The target is a sensor domain-containing protein from Streptomyces: MARKSGRRLAAVAALLTAVGLTSACGDGTEPADAAKNPGNATSTAAGKPARRTEPLTAAELRPALLTAEQVVGFEITGSSARDGAAEESSYDAEETVSPDACRPVRDATKGDGEETAAAQSTMYRGKSALAPRSTNLLSYSEEAARTRMTLLREALGTCDRFSFSNAFGKAAVTSEVLDAPDLGDDTLRYRTLSRLDEGGFAWKLVTAVRVGGVIATMDVQEVTGPLSPEKLATFKPEPGPDEEVIAGLVENVTDAQGASGR

The starting nanobody, numbered sequentially like the target, was: QVQLQESGGGSVQAGGSLKLSCAASGRTEGIYGFGWFRQAPGQDREFVATIEKSGLKRYADSVKGRFTISRDNAKNTGYLQMNSLKPEDTAVYYCAALVAHGSNPSDSFFYWGQGTQVTVSS

Predicted complex (target, then binder):
């Protein structure tokens, strides 16, 4: 039961079709100027090839992260990339989510053990409210990336309320699905409000975009101390991700998947 | 869990200075920053300053030039030097520790101290 996965069987069939021979000569070889064709149809020029099918490596993901020029008004404060799945930290191992079915909402920006590489960066605006933005790129097979988006969508449909507990404390969470921009192959957007046992609040706005086998996320978190019920009801977190910024991230990933020579 | 202990509060005349300290204990390995917030009677808790492990600092406009945040990473302690104090600075000051869950700093939570009173008389 723990090891059932159709994904381990899907990759082999594609290799068997490489043998197709074609004969053909359409009718109507019109003579005209076509006689000048040099022979090599696509030539050796650097074009935009079809999207590659193998997952991206850490070396390929890192340059797809946002650059300082793409995020004017923010300071990028850190970035990292790794090949392979994340090692489970002791903090992650100690976290529970209740109901457990809501874990995809809690963990949307983290690896799930199926990724083959990941990259992330963090940026801040210099403002009194704490609103870091974090971007994460998770590289998968395309089937695994589709599955992860499906699980997130399904969890968002049933997890308007859940809780989590870890070594640092407990939080009650509410979640709201938002209209998503039309980006990449599939996009979801949602906002969570976490109420901590200590009485503080954290808002997190998440946009998750699939581009082939890569899931790109951008999130913004804003945290406060306790607020009165009236203030909480009318509190507007800082605006979510700039639509142009998340679109730029998606474009970077698309370029990385289509780059020739690498 | 992380526990925070504030010290250094008290009463002072306008124009005076105070230095607040916030000592963290417990599971401190995840602390990537300290913050100071304050709450005056009848008001919501407001941001004062933060400092990251990297040394990056942020201040509320109302305290820029008068307050200085710092930290001692070896002691897991944050500090707030408050100069040129005004009666409007009177509040309970809360230390907060920003604790990252895993490697993503935007997946972080504040842990709060119990607060220390600062009173500035005119």
């Amino acid at each position: 039961m723990a090891r059932k996965s159709g994904r381990r069987l899907a990759a082999v069939a594609a290799l068997l079709t490489a043998v197709g021979l074609t004969s053909a000569c359409g009718d109507g070889t019109e003579p005209a100027d076509a006689a000048k064709n040099p022979g090599n149809a696509t030539s050796t020029a650097a074009g935009k090839p079809a999207r590659r099918t193998e997952p991206l490596t850490a070396a390929e993901l890192r340059p797809a992260l946002l650059t300082a020029e793409q995020v004017v008004g923010f300071e990028i404060t850190g970035s990292s990339a790794r090949d392979g799945a994340a090692e489970e930290s002791s903090y992650d191992a100690e976290e529970t989510v209740s109901p457990d079915a809501c874990r995809p909402v809690r963990d949307a920006t983290k690896g799930d053990g199926e990724e083959t590489a990941a990259a992330q960066s963090t940026m801040y605006r210099g403002k009194s409210a704490l609103a870091p933005r974090s971007t994460n790129l998770l590289s998968y097979s395309e089937e695994a990336a589709r599955t992860r988006m499906t699980l997130l969508r399904e969890a968002l449909g049933t997890c308007d309320r859940f809780s989590f507990s870890n070594a640092f404390g407990k939080a009650a969470v509410t979640s709201e699905v938002l209209d998503a921009p039309d980006l990449g192959d599939d996009t979801l957007r949602y906002r969570t409000l976490s109420r901590l046992d200590e009485g503080g609040f954290a808002w997190k706005l998440v946009t998750a975009v699939r581009v082939g086998g890569v899931i790109a996320t951008m999130d913004v978190q804003e945290v406060t101390g306790p607020l009165s019920p009236e203030k909480l009801a009318t509190f507007k977190p800082e605006p979510g991700p700039d639509e142009e910024v998340i679109a730029g991230l998606v474009e970077n990933v698309t370029d990385a998947q289509g780059a020739s020579g690498r | 869990q992380v526990q925070l202990q504030e010290s250094g509060g008290g009463s002072v005349q306008a124009g005076g200075s105070l230095k607040l300290s916030c000592a963290a204990s417990g599971r401190t390995e995840g602390i990537y920053g300290f913050g100071w917030f304050r709450q005056a009677p009848g008001q919501d808790r407001e941001f004062v300053a933060t400092i990251e492990k990297s040394g990056l600092k942020r201040y509320a406009d109302s305290v820029k030039g008068r307050f200085t945040i710092s930290r001692d990473n070896a002691k897991n302690t944050g500090y707030l030097q408050m100069n040129s104090l005004k009666p409007e600075d009177t509040a309970v000051y809360y230390c907060a520790a920003l604790v990252a869950h895993g490697s993503n700093p935007s997946d972080s939570f504040f842990y709060w101290g119990q607060g220390t009173q600062v009173t500035v008389s005119s």

All structures and outcomes here came from computation, so they are plausible predictions that no experiment has checked.

The first candidate combined D107N, F109T and F110L in CDR3 and was predicted to bind worse. Originally, Asp107 formed salt bridges with target Arg106, Lys110 and Lys204, Phe109 lay against target Phe164 and Leu196, and Phe110 against target Leu130 and Val223. A charge and two rings went at once, and the candidate could not be placed reliably, so the cause remained open. The starting design stayed the parent.

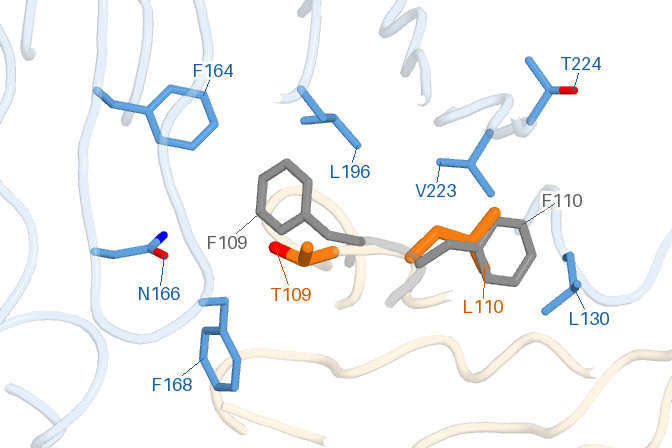
F110L and F109T near target Leu130, Phe164, Leu196 and Val223, with old side chains gray, new ones orange and target residues blue. Here and below, any dashes link polar atoms that lie close in one sampled model; only those that persist from model to model count as bonds in the text.

E29D in CDR1, with H101L and F109T in CDR3, was computed to be unfavorable. Again no dependable pose emerged. The binder's Glu29 and His101 had made little contact, which cast suspicion on the recurring F109T: a small, polar threonine would cover a hydrophobic patch poorly.

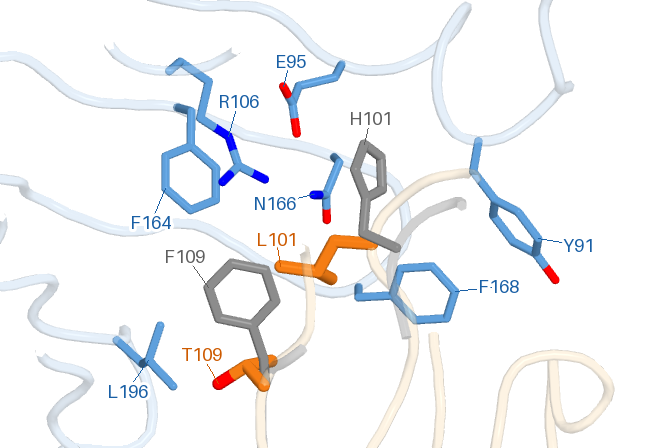
H101L and F109T, overlaid on the parent's pose, near target Arg106, Phe164, Asn166 and Leu196.

R58K in CDR2, with S108T and Y111K in CDR3, was predicted to strengthen binding greatly. Arg58 had rested on target Tyr124, whereas Lys58 formed a salt bridge with target Glu75, hydrogen-bonded to the Gly126 backbone and touched Lys127 and Ala129. Thr108 kept its backbone hydrogen bond to target Gln221. Lys111 preserved the tyrosine's bond to the target's Phe168 backbone, packed against that residue and added a salt bridge to Glu198. Either new charge pair could have helped, and all three replacements entered the parent.

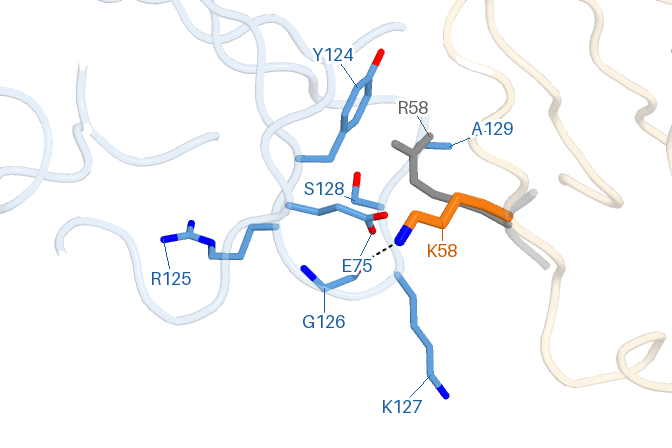
R58K beside target Glu75 and the stretch from Tyr124 to Ala129.

L56I in CDR2, paired with K111N, was expected to reduce affinity. Ile56 kept leucine's contact with target Thr77 but lost Tyr124. Short, neutral Asn111 only grazed target Phe168 and Glu198, and the pose shifted. Losing lysine's reach and charge was a plausible cause, though not an isolated one.

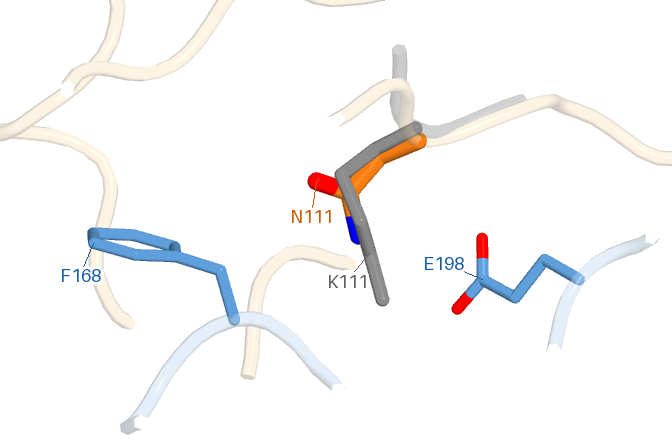
K111N next to target Phe168 and Glu198.

With E52L in CDR2 and T108L, predicted binding was essentially unchanged, and the parent was retained. Leu52 gave up glutamate's hydrogen bond to target Tyr124 but packed against it and Ala129. Leu108 lost the backbone bond to target Gln221, while the binder's Pro105 gained one. Gains and losses may have balanced.

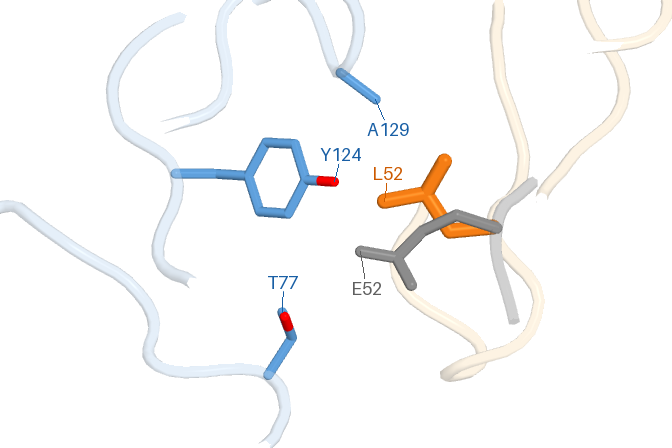
E52L among target Thr77, Tyr124 and Ala129.

The candidate carrying H101P and D107N was expected to be a stronger binder and became the parent. His101 had contacted target Glu95 and Arg106; Pro101 instead nestled against target Tyr91 and Phe168, aromatic partners that suit its nonpolar ring. Asn107 exchanged salt bridges for hydrogen bonds to target Arg106 and Lys204. A negative charge there thus appeared dispensable, at least alongside the proline.

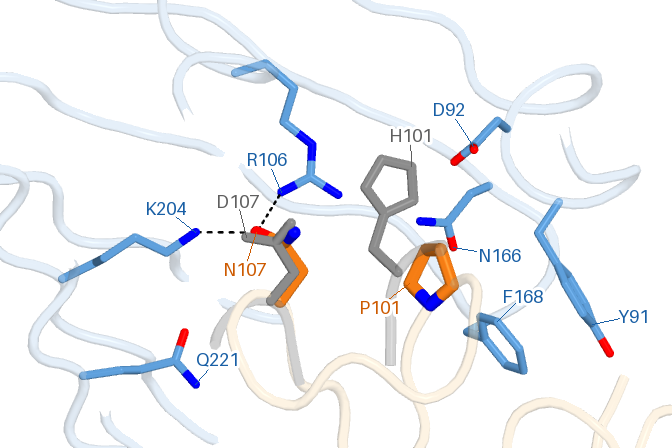
H101P and D107N with target Tyr91, Arg106, Phe168 and Lys204.

Together, E29T, F110Y and K111W were predicted to weaken binding severely. In the parent, Glu29 hydrogen-bonded to target Tyr91, Phe110 sat against target Leu130 and Val223 through Gly225, and Lys111 paired with target Glu198. No trustworthy pose showed what followed, but tryptophan could not have supplied that salt bridge.

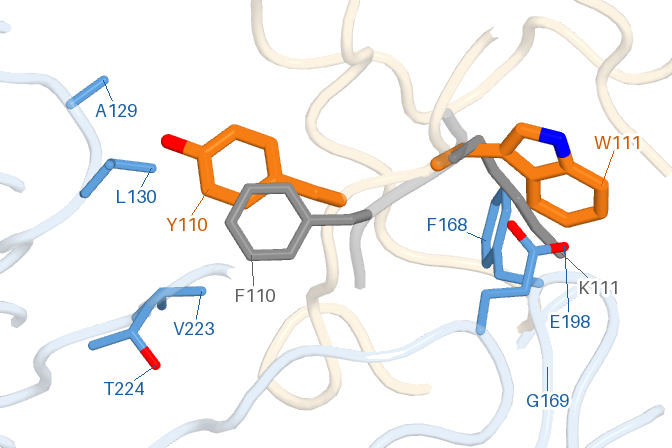
F110Y and K111W, superimposed on the parent's pose, near target Leu130, Phe168, Glu198 and Val223.

R27Y in CDR1, L56T and S106K in CDR3 gave a candidate predicted to bind far worse. Its placement was too uncertain to read. Arg27 had formed a salt bridge with target Glu94, and Leu56 had covered target Thr77 and Tyr124. The binder's Ser106 had hydrogen-bonded to target Ser134, Asp219 and Lys204, where a long lysine might have been crowded or repelled.

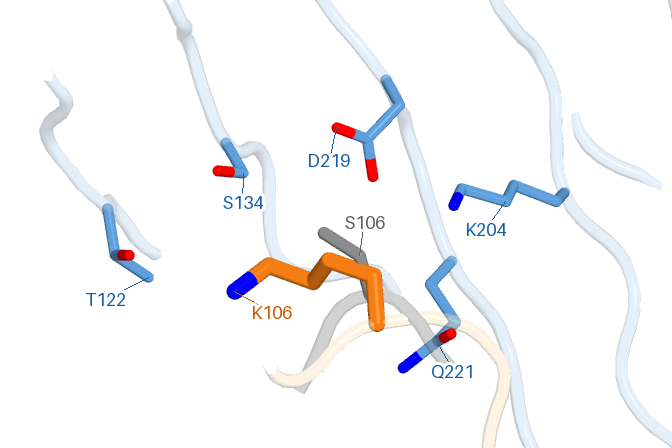
S106K surrounded by target Ser134, Lys204, Asp219 and Gln221.

The combination of G30P, E52D and N104D, one in each CDR, was computed to be highly unfavorable. Pro30 lost glycine's faint contacts, and Asp52, one carbon shorter than glutamate, scarcely reached target Tyr124 and Ala129. Asp104 gained a hydrogen bond to target Gln120. Lost packing at binder position 52 may have mattered, as may proline's constraint on CDR1.

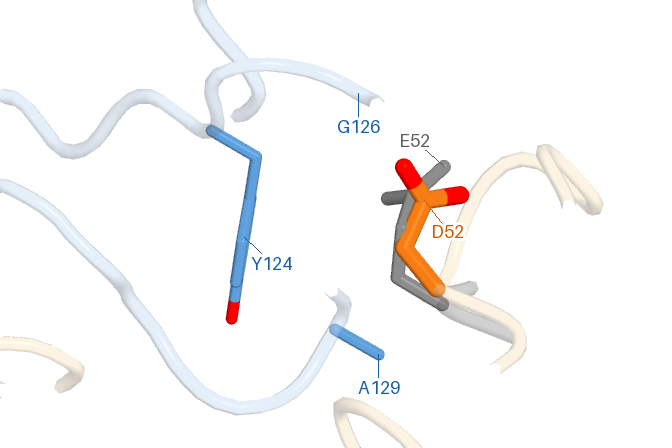
E52D near target Tyr124 and Ala129, with the parent overlaid on the new pose.

A weaker binder was expected from E29K and G30R. Arg30 reached target Phe168, which glycine had only brushed, but Lys29 lost glutamate's hold on target Tyr91. The binder's Arg27 also let go of target Ser90 and Glu94, suggesting that the added positive charge or bulk unsettled CDR1.

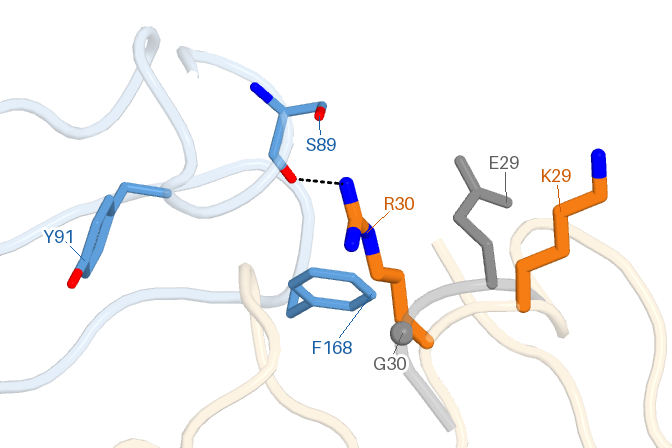
G30R and E29K near target Ser89, Tyr91 and Phe168.

G30I with F110Y was expected to reduce affinity sharply. Ile30 packed more fully than glycine against target Tyr91 and Phe168, yet the binder's first two residues lost their contacts. Tyr110 kept target Leu130 and Val223 but lost Thr224 and Gly225. Both candidates with this tyrosine had fared very poorly, so its hydroxyl may have been a bad fit for the largely nonpolar site.

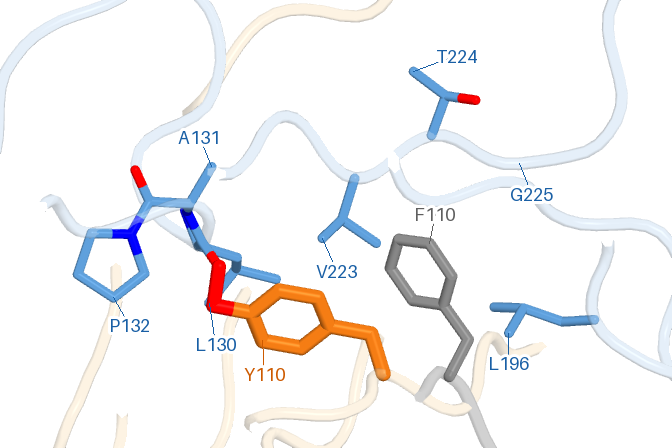
F110Y among target Leu130, Leu196 and Val223 through Gly225.

Y59I in CDR2 and A100N in CDR3 were jointly predicted to weaken binding. Neither new side chain steadily touched the target, and the old ones had contributed little. The effect was perhaps indirect, since Leu98 lost target Leu130 and Lys111 lost its bond to the target's Phe168 backbone.

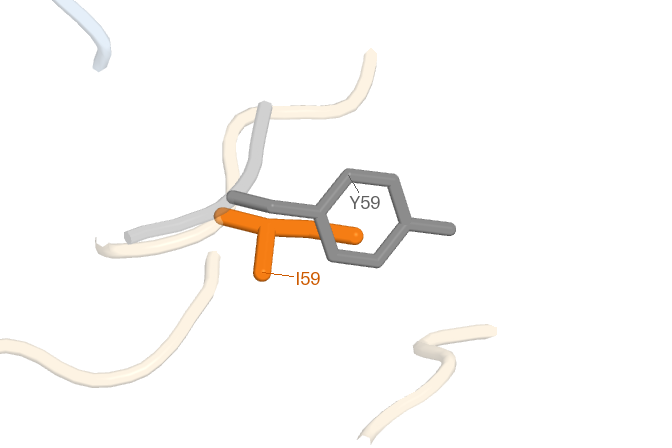
Y59I, with no target residue close enough to be drawn.

The pairing of E52G and F109Y was predicted to bind much worse. Glycine left no side chain to meet target Tyr124 and Ala129. Phe109 had been surrounded by target Phe164, Phe168 through Ala171, and Leu196, while Tyr109 retained only Phe168 and Leu196. That pocket may have had little room for a hydroxyl, although either replacement could have caused the decline.

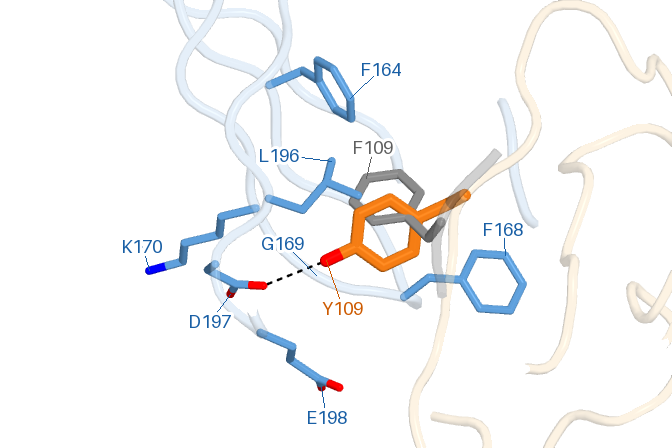
F109Y with target Phe164, Phe168, Gly169, Lys170 and Leu196.

L56Y and F110L were together expected to enhance affinity, and both passed into the parent. The broader Tyr56 kept target Thr77 and traded Tyr124 for Glu75 and Lys127. Leu110 kept target Val223 and exchanged phenylalanine's other contacts for Leu196. Framework residues also gained: Arg45 met target Pro226, and Trp112 bonded through its backbone to target Glu198. The smaller leucine may have let this region settle closer. Its presence in the first candidate had evidently been a poor guide to its fit here.

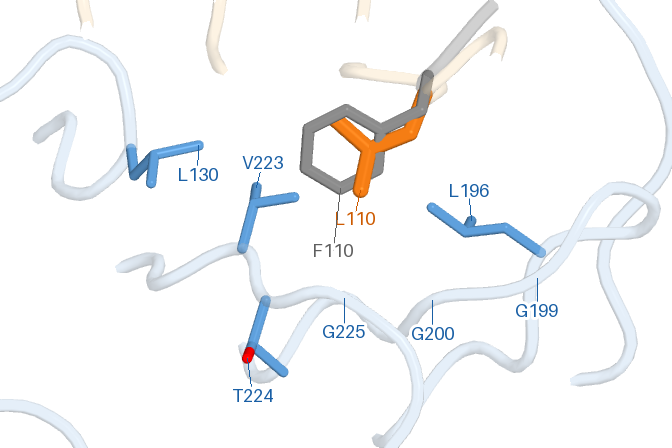
F110L near target Leu130, Leu196, Val223 and Gly225.

K58R with P101L was computed to be unfavorable. Lys58 by then rested only on target Ser128, and arginine instead hydrogen-bonded to target Tyr124 and the Ala129 backbone. Leu101 kept target Phe168 but swapped Tyr91 for Asn166. Despite the new bonds, binder residues Glu52, Tyr56 and Leu98 each lost a contact, so disturbed packing or the loss of proline's rigidity may have outweighed them.

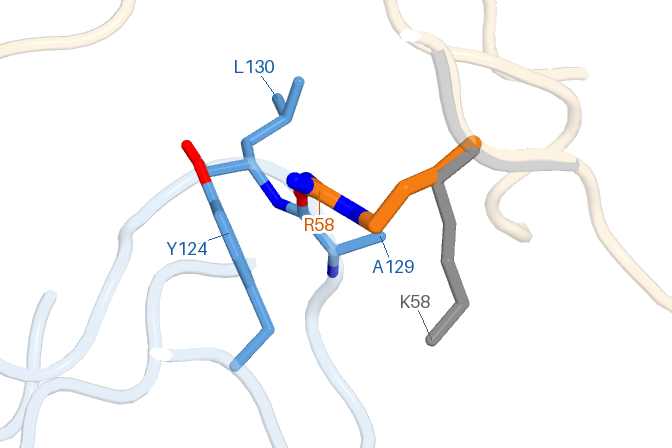
K58R beside target Tyr124, Ala129 and Leu130, with the parent overlaid on the new pose.

Introducing T108L and K111Y produced a candidate expected to be a weaker binder. Leu108 left threonine's partner, target Val223, for Ala131 and a backbone bond to Gln221. Tyr111 still held target Phe168 but could not form the salt bridge to Glu198. Since T108L had earlier appeared in a neutral candidate, the missing charge was the likelier cause.

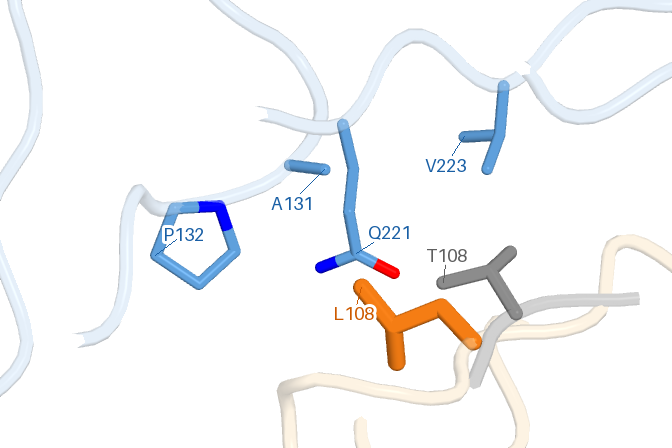
T108L with target Ala131, Pro132, Gln221 and Val223.

R27Y and E29F were predicted to weaken binding substantially. Arg27 had been making little contact, and Tyr27 now packed and bonded with target Tyr91. Phe29 abandoned glutamate's hydrogen bond to that residue and lay against target Phe168. Farther away, Phe47, Lys58 and Leu98 of the binder lost contacts along target Ser128 to Leu130, so the added rings may have pulled it out of position.

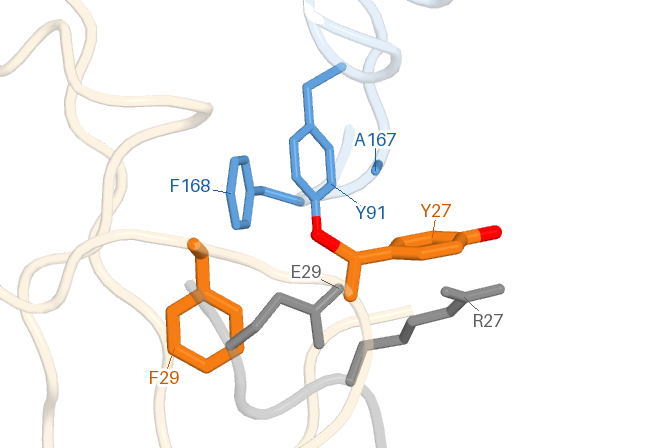
R27Y and E29F near target Tyr91, Ala167 and Phe168.

The best design overall carried L56Y, R58K, H101P, D107N, S108T, F110L and Y111K. It was predicted to bind far better than the start, with moderate confidence in the modelled interface. Its sequence was: QVQLQESGGGSVQAGGSLKLSCAASGRTEGIYGFGWFRQAPGQDREFVATIEKSGYKKYADSVKGRFTISRDNAKNTGYLQMNSLKPEDTAVYYCAALVAPGSNPSNTFLKWGQGTQVTVSS

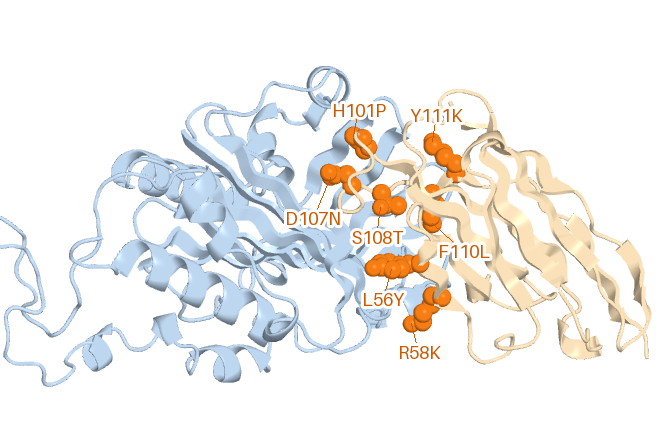
The whole final complex, with the target pale blue, the binder pale orange and side chains that differ from the start as orange spheres.

Because replacements always came in groups, the preferences at individual positions remained inferences. The predictions favored an interface centered on CDR3: Phe109 in the target pocket lined by Phe164, Phe168 and Leu196, a nonpolar Leu110 against target Leu196 and Val223, and a long, positive Lys111 reaching target Glu198. Compact Pro101 suited target Tyr91 and Phe168, while small polar residues at binder positions 106 and 107 suited target Lys204 and Arg106.

Around that core, the predictions favored Glu29 bonding to target Tyr91, a side chain at binder position 52 large enough to pack against target Tyr124 and Ala129, and Tyr56 and Lys58 along target Lys127 and Ser128. They argued against hydroxyl-bearing side chains at binder positions 109 and 110, removing the charge at 111, shortening 52, and replacing Arg27, Glu29 or Gly30 in CDR1, even where doing so created new contacts.